# Side-chain recognition between a minibinder and proteophosphoglycan

Target, proteophosphoglycan (possibly a single domain of it): MSNVELKGLSEAASFQTAQASLPPVHTWSPPFCGDMDLVIKANGEWFHEGGKIKRSAMVAMFSRILWFEAGEYFLVTPVEKVRIQVEDAPFLVTEWRWIETEYGQAIEFKTHTDDVLILGVDCDLWMDFFKGEERPYISMRYGMKALVRRNAFYGLAESLERVETSKGTGMGVISAGKSYLLMEDE

Starting binder, 66 residues: MKYPEKDEGIAKYIIEESLGLAGNKDFDKILSSSQKEELAKELISAIEKGESKSLLSYFFDFVLKQ

Computed backbone of the complex, before any changes:
């Protein structure tokens, strides 16, 4: 291994340690190394060259280096950037719960990759269409999004209440004092 | 520098730094010490040869073969 390669590895390690919760992907400027045959399905499963990644720990670990730029998805390391394919969203919300915050009662979402986000503090929630089907999403880091799994979203239906937002009136949820429209009045 | 036989510390360091995985405590659960050493040798060889296949692809290929 060359001295240049060793130096690059050492610098990446130092920066990674300083930001233990997420790697500082936004600070890395590696060369674009082309396409990788990696597909992230809407259900949260990852496939490399047609082979399913069976270990959830591997999916969770590599989800920390996902990047989104100009409508495209990548994995980024200190030394390379590769383009990948994402079916709908690269993250899947599998659970939620009510929590208390300094801003009032809030919804906490958890993804299959163990990301935890508080609606109204860390993320937004909206409805959008995918292949003609309306689906719920939350915002994630770097302009990415997570699909809220159908059974998790149905659980939120018990918390629906009337809301009035700048986008309209209808049924939605209130989290951390902010209203989120989910079903607009006709 | 002479490395001790089965020095997983060096192999782990190379893999974690090359893949941006430094500090990820779950990495030891994905690959054994000998698997990390074998993967590190493949990654070093790819870098030395100047191959265009990404290091991430080598990692994913290696894990799926195990």
């Amino acid at each position: 291994m060359s001295n240049v390669e060793l130096k690059g590895l050492s610098e990446a390690a130092s920066f990674q340690t300083a930001q233990a919760s997420l790697p500082p992907v936004h600070t890395w400027s590696p060369p674009f190394c082309g396409d990788m045959d990696l597909v992230i399905k809407a259900n949260g499963e990852w496939f490399h060259e047609g082979g399913k990644i069976k270990r959830s720990a591997m999916v969770a670990m590599f989800s920390r280096i996902l990047w989104f730029e100009a409508g495209e998805y990548f994995l980024v390391t200190p030394v390379e950037k590769v383009r990948i394919q994402v079916e709908d969203a690269p993250f899947l919300v599998t659970e939620w719960r009510w929590i208390e915050t300094e801003y009032g009662q809030a919804i906490e979402f958890k993804t299959h990759t163990d990301d935890v986000l508080i609606l109204g503090v860390d993320c937004d929630l909206w409805m959008d269409f995918f292949k003609g089907e309306e689906r719920p999403y939350i915002s994630m880091r770097y302009g990415m999004k997570a699909l809220v799994r159908r059974n998790a979203f149905y659980g939120l239906a018990e918390s629906l209440e009337r809301v009035e937002t700048s986008k309209g009136t209808g049924m939605g949820v209130i989290s951390a004092g902010k209203s989120y429209l989910l079903m607009e009045d006709e | 520098m002479k490395y001790p036989e089965k020095d997983e510390g060096i192999a782990k360091y190379i893999i974690e730094e090359s893949l941006g995985l430094a500090g990820n405590k779950d990495f030891d659960k994905i690959l054994s010490s000998s698997q990390k050493e074998e993967l590190a040798k493949e990654l070093i060889s790819a870098i030395e040869k100047g191959e265009s296949k990404s290091l991430l692809s080598y990692f994913f290929d290696f894990v799926l073969k195990q």

The site on the target combined a helical face bearing Met58, Met61 and Phe62 with strand residues Leu38, His48 and Leu75 and loop residues Met36 and Ile53. Charged groups, including Glu49, Arg55, Arg64 and Glu80, lay around this largely nonpolar surface. The binder met it mainly with its third helix and the loop following its first.

Every structure and binding effect described here was predicted by computation, and none was measured. Each variant was built on and compared with the incumbent, the best design up to that point. All substitutions were in the binder, and target residues are identified as such.

## 1. Leu56Lys/Phe60Leu

Both positions lay in the third helix. Leu56 rested against target Met36, Phe62, Leu75, Thr77 and Glu80, while Phe60 reached target Met36, Leu38, Trp46, His48, Ile53, Met58, Phe62 and Leu75. Predicted affinity was far lower, and no reliable complex emerged. Burying a charge and shrinking an aromatic side chain could each have been costly on this nonpolar surface.

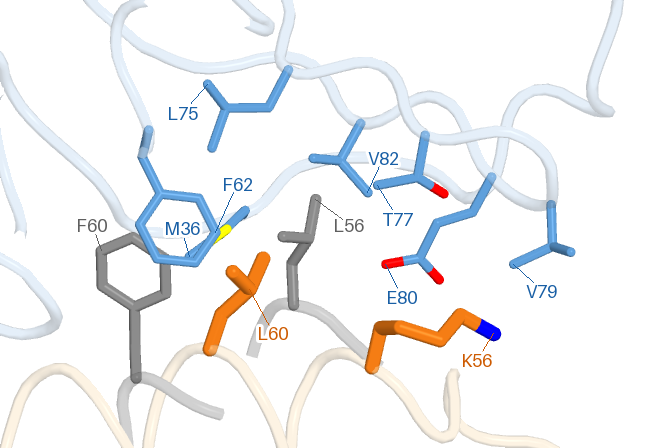
Leu56Lys/Phe60Leu, overlaid on the earlier pose near target Met36, Phe62, Leu75 and Glu80, with old side chains gray, new ones orange and target residues blue. In every panel, a dashed line is a polar contact in that particular model; the description keeps to bonds found in a majority of the models.

## 2. Leu55Met/Leu56Tyr

Leu55 and Leu56 both hydrogen-bonded to target Glu80 through the backbone, and Leu56 also supplied nonpolar packing. The variant suffered a large predicted loss, with its placement uncertain. Methionine leaves the backbone chemistry intact, so suspicion fell mainly on tyrosine, which may have been too bulky for the leucine's space.

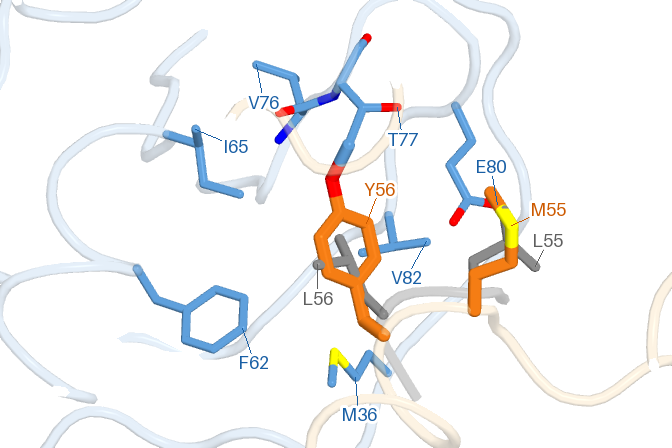
Leu55Met/Leu56Tyr with target Met36, Phe62, Thr77 and Glu80.

## 3. Ser54Tyr/Asp61Gly

Ser54, just before the third helix, grazed target Glu80 and Val82. Asp61 sat near the like charge of target Glu49. Predicted affinity was essentially unchanged, and the incumbent stayed.

Tyr54 lay along target residues 33–36 and Val82, hydrogen-bonding to the backbone of Cys33 and Asp35, while Gly61 only brushed target His48. The added contacts and relief of repulsion may have been offset by glycine's poor helix propensity.

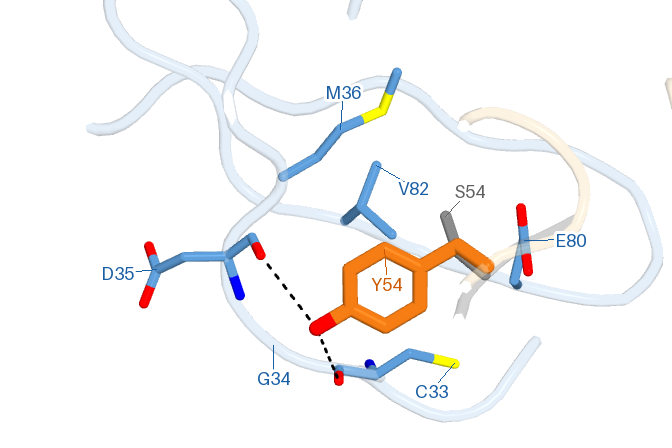
Ser54Tyr with target Cys33, Gly34, Asp35, Met36 and Val82.

## 4. Ile30Trp/Leu56Gln

Loop residue Ile30 leaned on target Arg55, Met58 and Met61, with a backbone hydrogen bond to the arginine. Leu56 occupied its hollow beside target Leu75. Predicted affinity decreased sharply, and the binder could not be placed with confidence. Tryptophan may have crowded one nonpolar patch, and glutamine may have brought an amide that was costly to bury in the other.

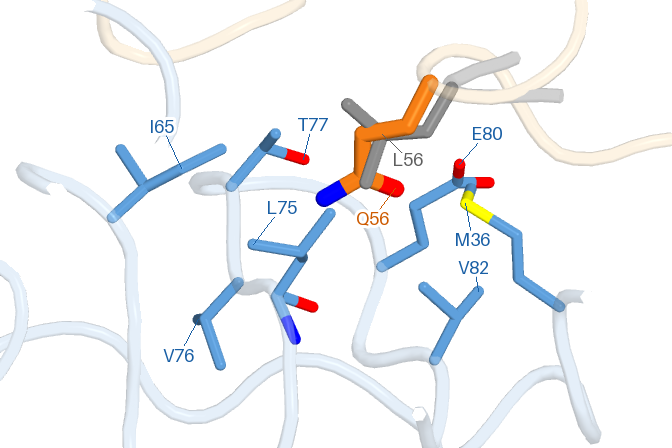
Leu56Gln with target Met36, Leu75, Thr77 and Glu80.

## 5. Asn24Asp/Ser57Gln

Asn24, in the loop, made only glancing contact with target Met61 and Arg64, as did Ser57, in the third helix, with target Met36 and His48. Predicted affinity was much higher, and this variant became the incumbent.

Asp24 settled against target Met61 and formed a salt bridge with Arg64. The longer Gln57 hydrogen-bonded to target His48 and Glu49. Elsewhere, binder Lys25 paired with target Asp114 and binder Leu21 reached target Ile65, although Leu56 lost target Met36. Both substitutions plausibly supplied partners for polar groups at the rim, and their shares could not be separated.

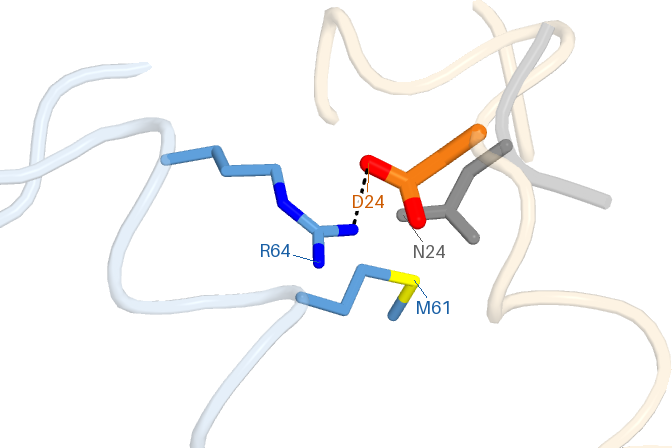
Asn24Asp with target Met61 and Arg64.

## 6. Met1Ser/Glu17Pro

Met1 had no persistent contact with the target, and Glu17, in the first helix, just brushed target Pro78. The result was a predicted loss. The new residues were similarly uninvolved, but binder Leu19 lost its contact with target Phe62. Proline lacks the backbone NH needed for helical hydrogen bonding and may have distorted the segment that positioned Leu19.

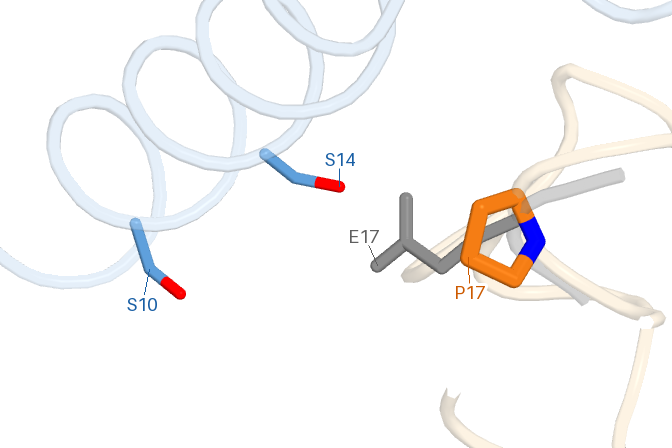
Glu17Pro with target Ser10 and Ser14.

## 7. Asp24Leu/Leu56Arg

Asp24 held the salt bridge to target Arg64, and Leu56 now nestled among target Phe62, Leu75, Thr77, Glu80 and Val82. Predicted affinity fell steeply, with no dependable bound structure. Leucine could not preserve the ion pair, and arginine, despite the nearby target Glu80, probably suited the nonpolar hollow as poorly as lysine had.

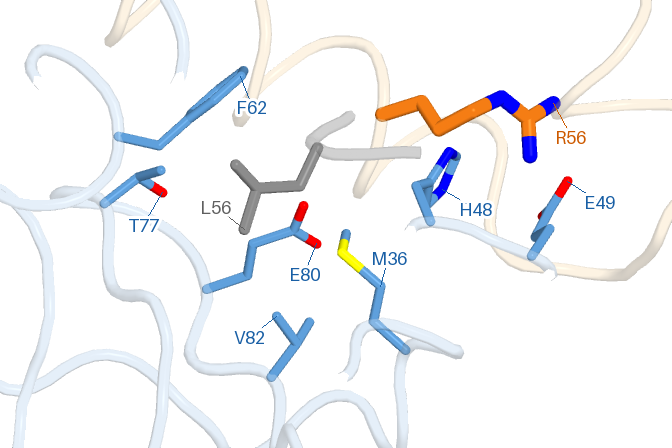
Leu56Arg with target Met36, Phe62, Thr77 and Glu80.

## 8. Gln57Met/Phe60Val

Gln57 hydrogen-bonded to target His48 and Glu49, while Phe60 spanned the pocket from target Met36 to Met58. Predicted affinity decreased.

Met57 traded the hydrogen bonds for contact with target Met36 and Val82. Val60 still touched target Met36, His48 and Phe62 but fell short of Leu38, Ile53, Met58 and Leu75. The methionine's packing apparently did not repay the lost polar bonds and underfilled pocket.

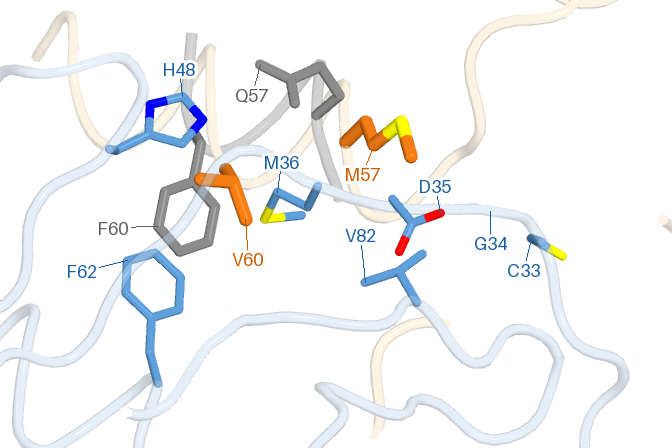
Gln57Met/Phe60Val with target Met36, His48, Phe62 and Val82.

## 9. Ile30Ala/Phe60Leu

Ile30 covered target Ala57, Met58 and Met61, and Phe60 filled the neighboring pocket. A large predicted loss followed.

Ala30 kept the backbone hydrogen bond to target Arg55 but no longer reached Met61. Leu60, like valine, missed target Leu38, Ile53, Met58 and Leu75. Both replacements were nonpolar, which suggested that size and shape mattered as well as hydrophobicity.

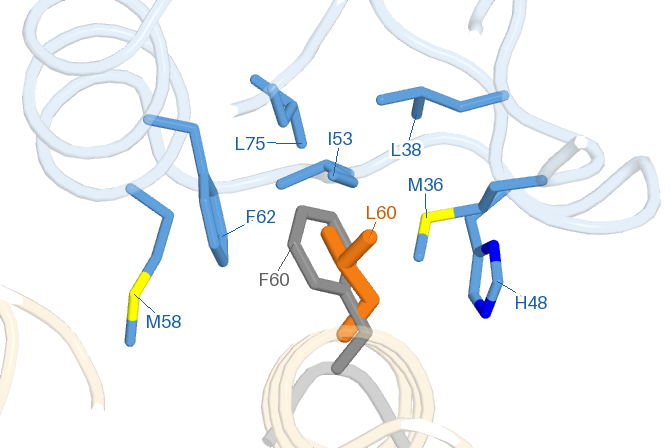
Phe60Leu with target Leu38, His48, Ile53, Met58 and Leu75.

## 10. Phe27Leu/Phe60His

Loop residue Phe27 lay against target Met61, and Phe60 sat in its mostly nonpolar pocket. Predicted affinity was much lower, and the binding geometry was unresolved. Histidine retained a ring, but a smaller and more polar one that probably matched the pocket poorly. Losing the aromatic contact with the target methionine may also have contributed.

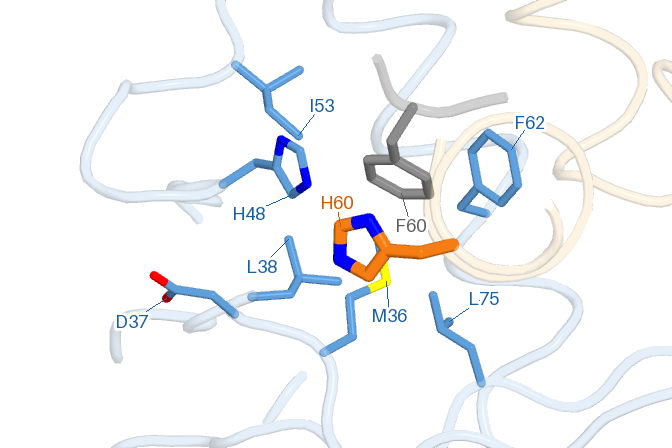
Phe60His, overlaid on the earlier pose near target Met36, Leu38, His48 and Phe62.

## 11. Phe27Asn/Leu56Trp

These substitutions replaced the ring touching target Met61 and the leucine beside target Leu75 and Thr77. Predicted affinity decreased greatly, and the model gave no trustworthy complex. Asparagine offered little to a methionine, while tryptophan, like tyrosine, may have overfilled the space at position 56.

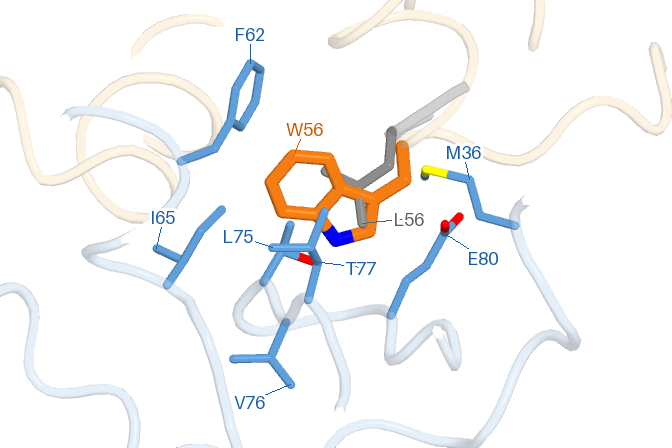
Leu56Trp with target Met36, Phe62, Leu75 and Thr77.

## 12. Leu56Ile/Leu64Glu

Leu56 touched target Phe62, Leu75, Thr77, Glu80 and Val82. Leu64, near the end of the third helix, lay against target His48, Ile53 and Met58. Predicted affinity increased, and both substitutions passed into the new incumbent.

Ile56 exchanged target Phe62 and Val82 for Met36 and kept the backbone hydrogen bond to Glu80. Glu64 gave up target Ile53 and Met58 but hydrogen-bonded to His48 while remaining against it. Isoleucine preserved the leucine's volume and nonpolar character, and glutamate added a polar partner at the edge. Either or both could have produced the predicted gain.

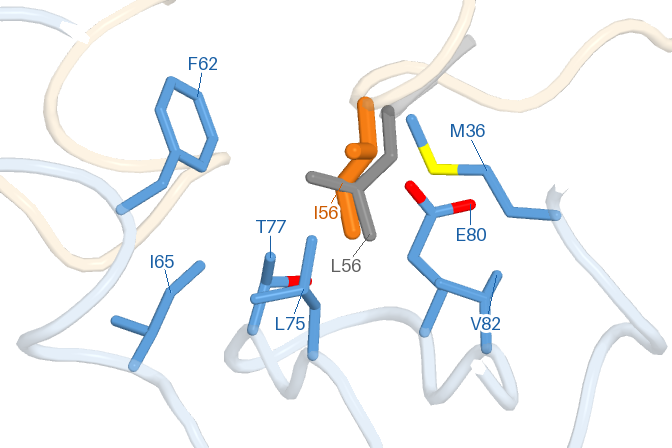
Leu56Ile with target Met36, Leu75, Thr77 and Glu80.

## 13. Ile56Leu/Gln57Ser

This variant restored two starting residues, replacing the isoleucine against target Met36 and the glutamine bonded to target His48 and Glu49. Predicted affinity was lower.

Leu56 resumed its earlier contacts, whereas Ser57 made no lasting ones. Serine's short reach was a likely cause, though the simultaneous return to leucine prevented a firm assignment.

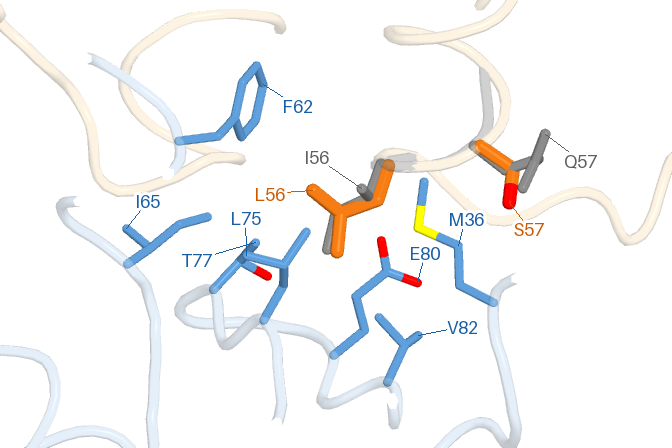
Ile56Leu/Gln57Ser with target Met36, Phe62, Leu75 and Val82.

## 14. Asp26Leu/Glu64Asp

Loop residue Asp26 touched target Ala57 and formed a salt bridge with Arg64, while lying near the like-charged Asp114. Binder Glu64 engaged target His48. The predicted loss was large.

Leu26 spread over target Ala57, Ala60 and Met61, but its position's salt bridge vanished, as did that between binder Lys25 and target Asp114. Asp64 still hydrogen-bonded to target His48, but lost the packing and sat near target Glu49. A disrupted charge network and new repulsion probably outweighed the added nonpolar contact.

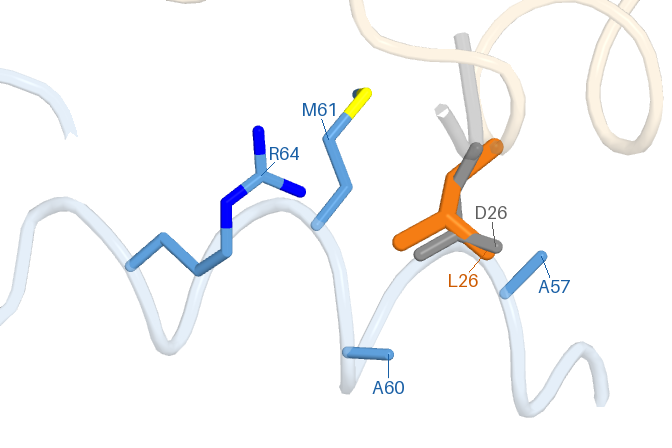
Asp26Leu with target Ala57, Ala60, Met61 and Arg64.

## 15. Asp26Trp/Ile56Asn

Asp26 was paired with target Arg64, and Ile56 lay against target Met36, Leu75, Thr77 and Glu80. Predicted affinity dropped far below the incumbent's.

Trp26 covered target Ala57, Ala60, Met61, Arg64 and Asp114 but could form no salt bridge. Asn56 added a hydrogen bond to target Glu80 while losing Met36 and Thr77. Binder Leu19 and Leu21 both came away from target Phe62. The new contacts seemed poor substitutes for charge pairing and aliphatic packing.

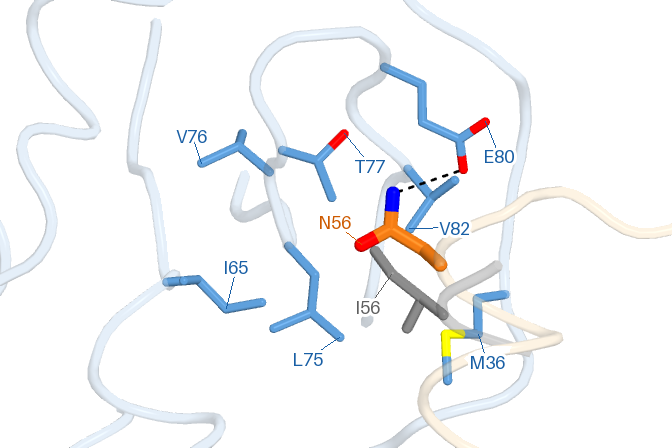
Ile56Asn with target Met36, Leu75, Thr77 and Glu80.

## 16. Leu55Asn/Gln57Glu

Leu55 made a backbone hydrogen bond to target Glu80, and Gln57 bridged target His48 and Glu49. Predicted affinity decreased sharply.

Asn55 retained the backbone bond and also rested on target Glu80. Glu57 touched target Met36, lost its position's hydrogen bonds and lay near target Glu49. Replacing an amide donor with a carboxylate probably turned attraction into repulsion. Binder Leu19 and Leu21 again lost target Phe62, so changes elsewhere may have contributed.

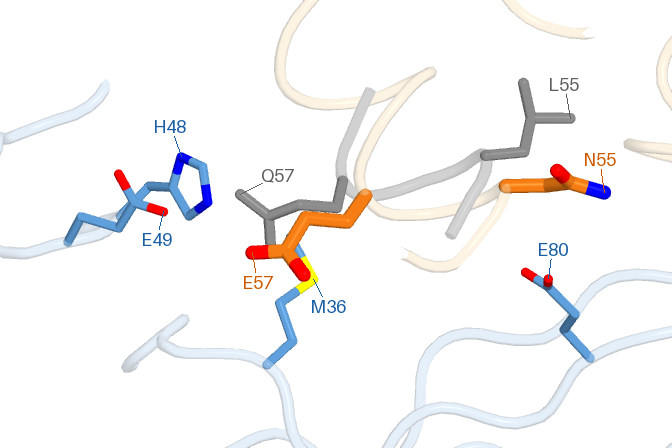
Leu55Asn/Gln57Glu with target Met36, His48, Glu49 and Glu80.

## 17. Asp24Asn/Ile56Ala

Asp24 contacted target Met61 and Arg64, and Ile56 filled the hollow by target Leu75. There was a large predicted loss, and no convincing bound arrangement was found. Asparagine removed the charge needed for the salt bridge, while alanine probably left the hollow largely empty.

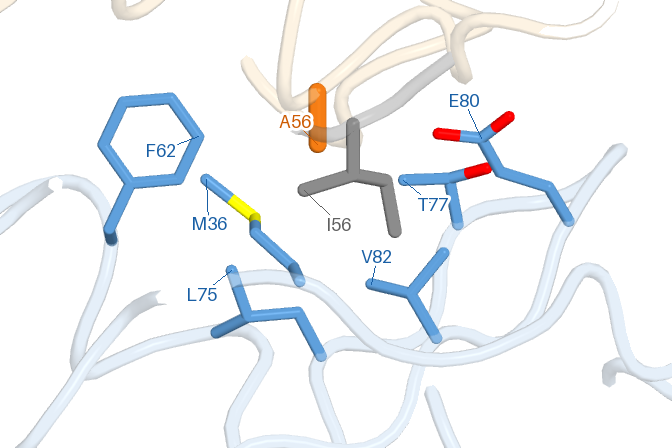
Ile56Ala with target Met36, Phe62, Leu75 and Thr77.

## The final design and the target's preferences

The best design overall was variant 12, carrying Asn24Asp/Leu56Ile/Ser57Gln/Leu64Glu. Its interface was modelled with confidence, and its predicted affinity was far higher than that of the starting binder.

Final binder: MKYPEKDEGIAKYIIEESLGLAGDKDFDKILSSSQKEELAKELISAIEKGESKSLIQYFFDFVEKQ

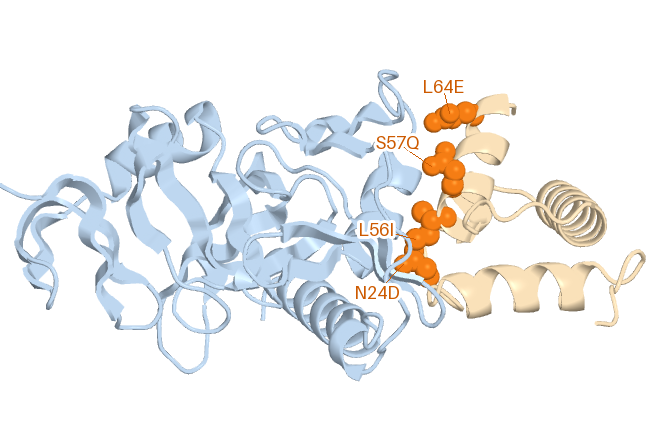
The final complex, with the target pale blue, the binder pale orange and the side chains that differ from the start as orange spheres.

Because substitutions came in pairs, preferences at single positions remained inferences. At the center, the predictions favored phenylalanine at binder position 60 and a medium-sized aliphatic residue, isoleucine or leucine, at 56. Every variant with a charged, polar, aromatic or very small residue at 56 showed a large predicted loss, and none with leucine, valine or histidine at 60 matched its incumbent. Binder Phe27 and Ile30 were best retained over the target's helical methionines, with Leu19 and Leu21 held against target Phe62.

At the rim, the predictions favored complementary polar groups: aspartates at binder positions 24 and 26 for target Arg64, glutamine at 57 for target His48 and Glu49, and glutamate at 64 for target His48. They argued against adding negative charge close to target Glu49, trading the loop's salt bridges for nonpolar bulk, and placing proline in the first helix.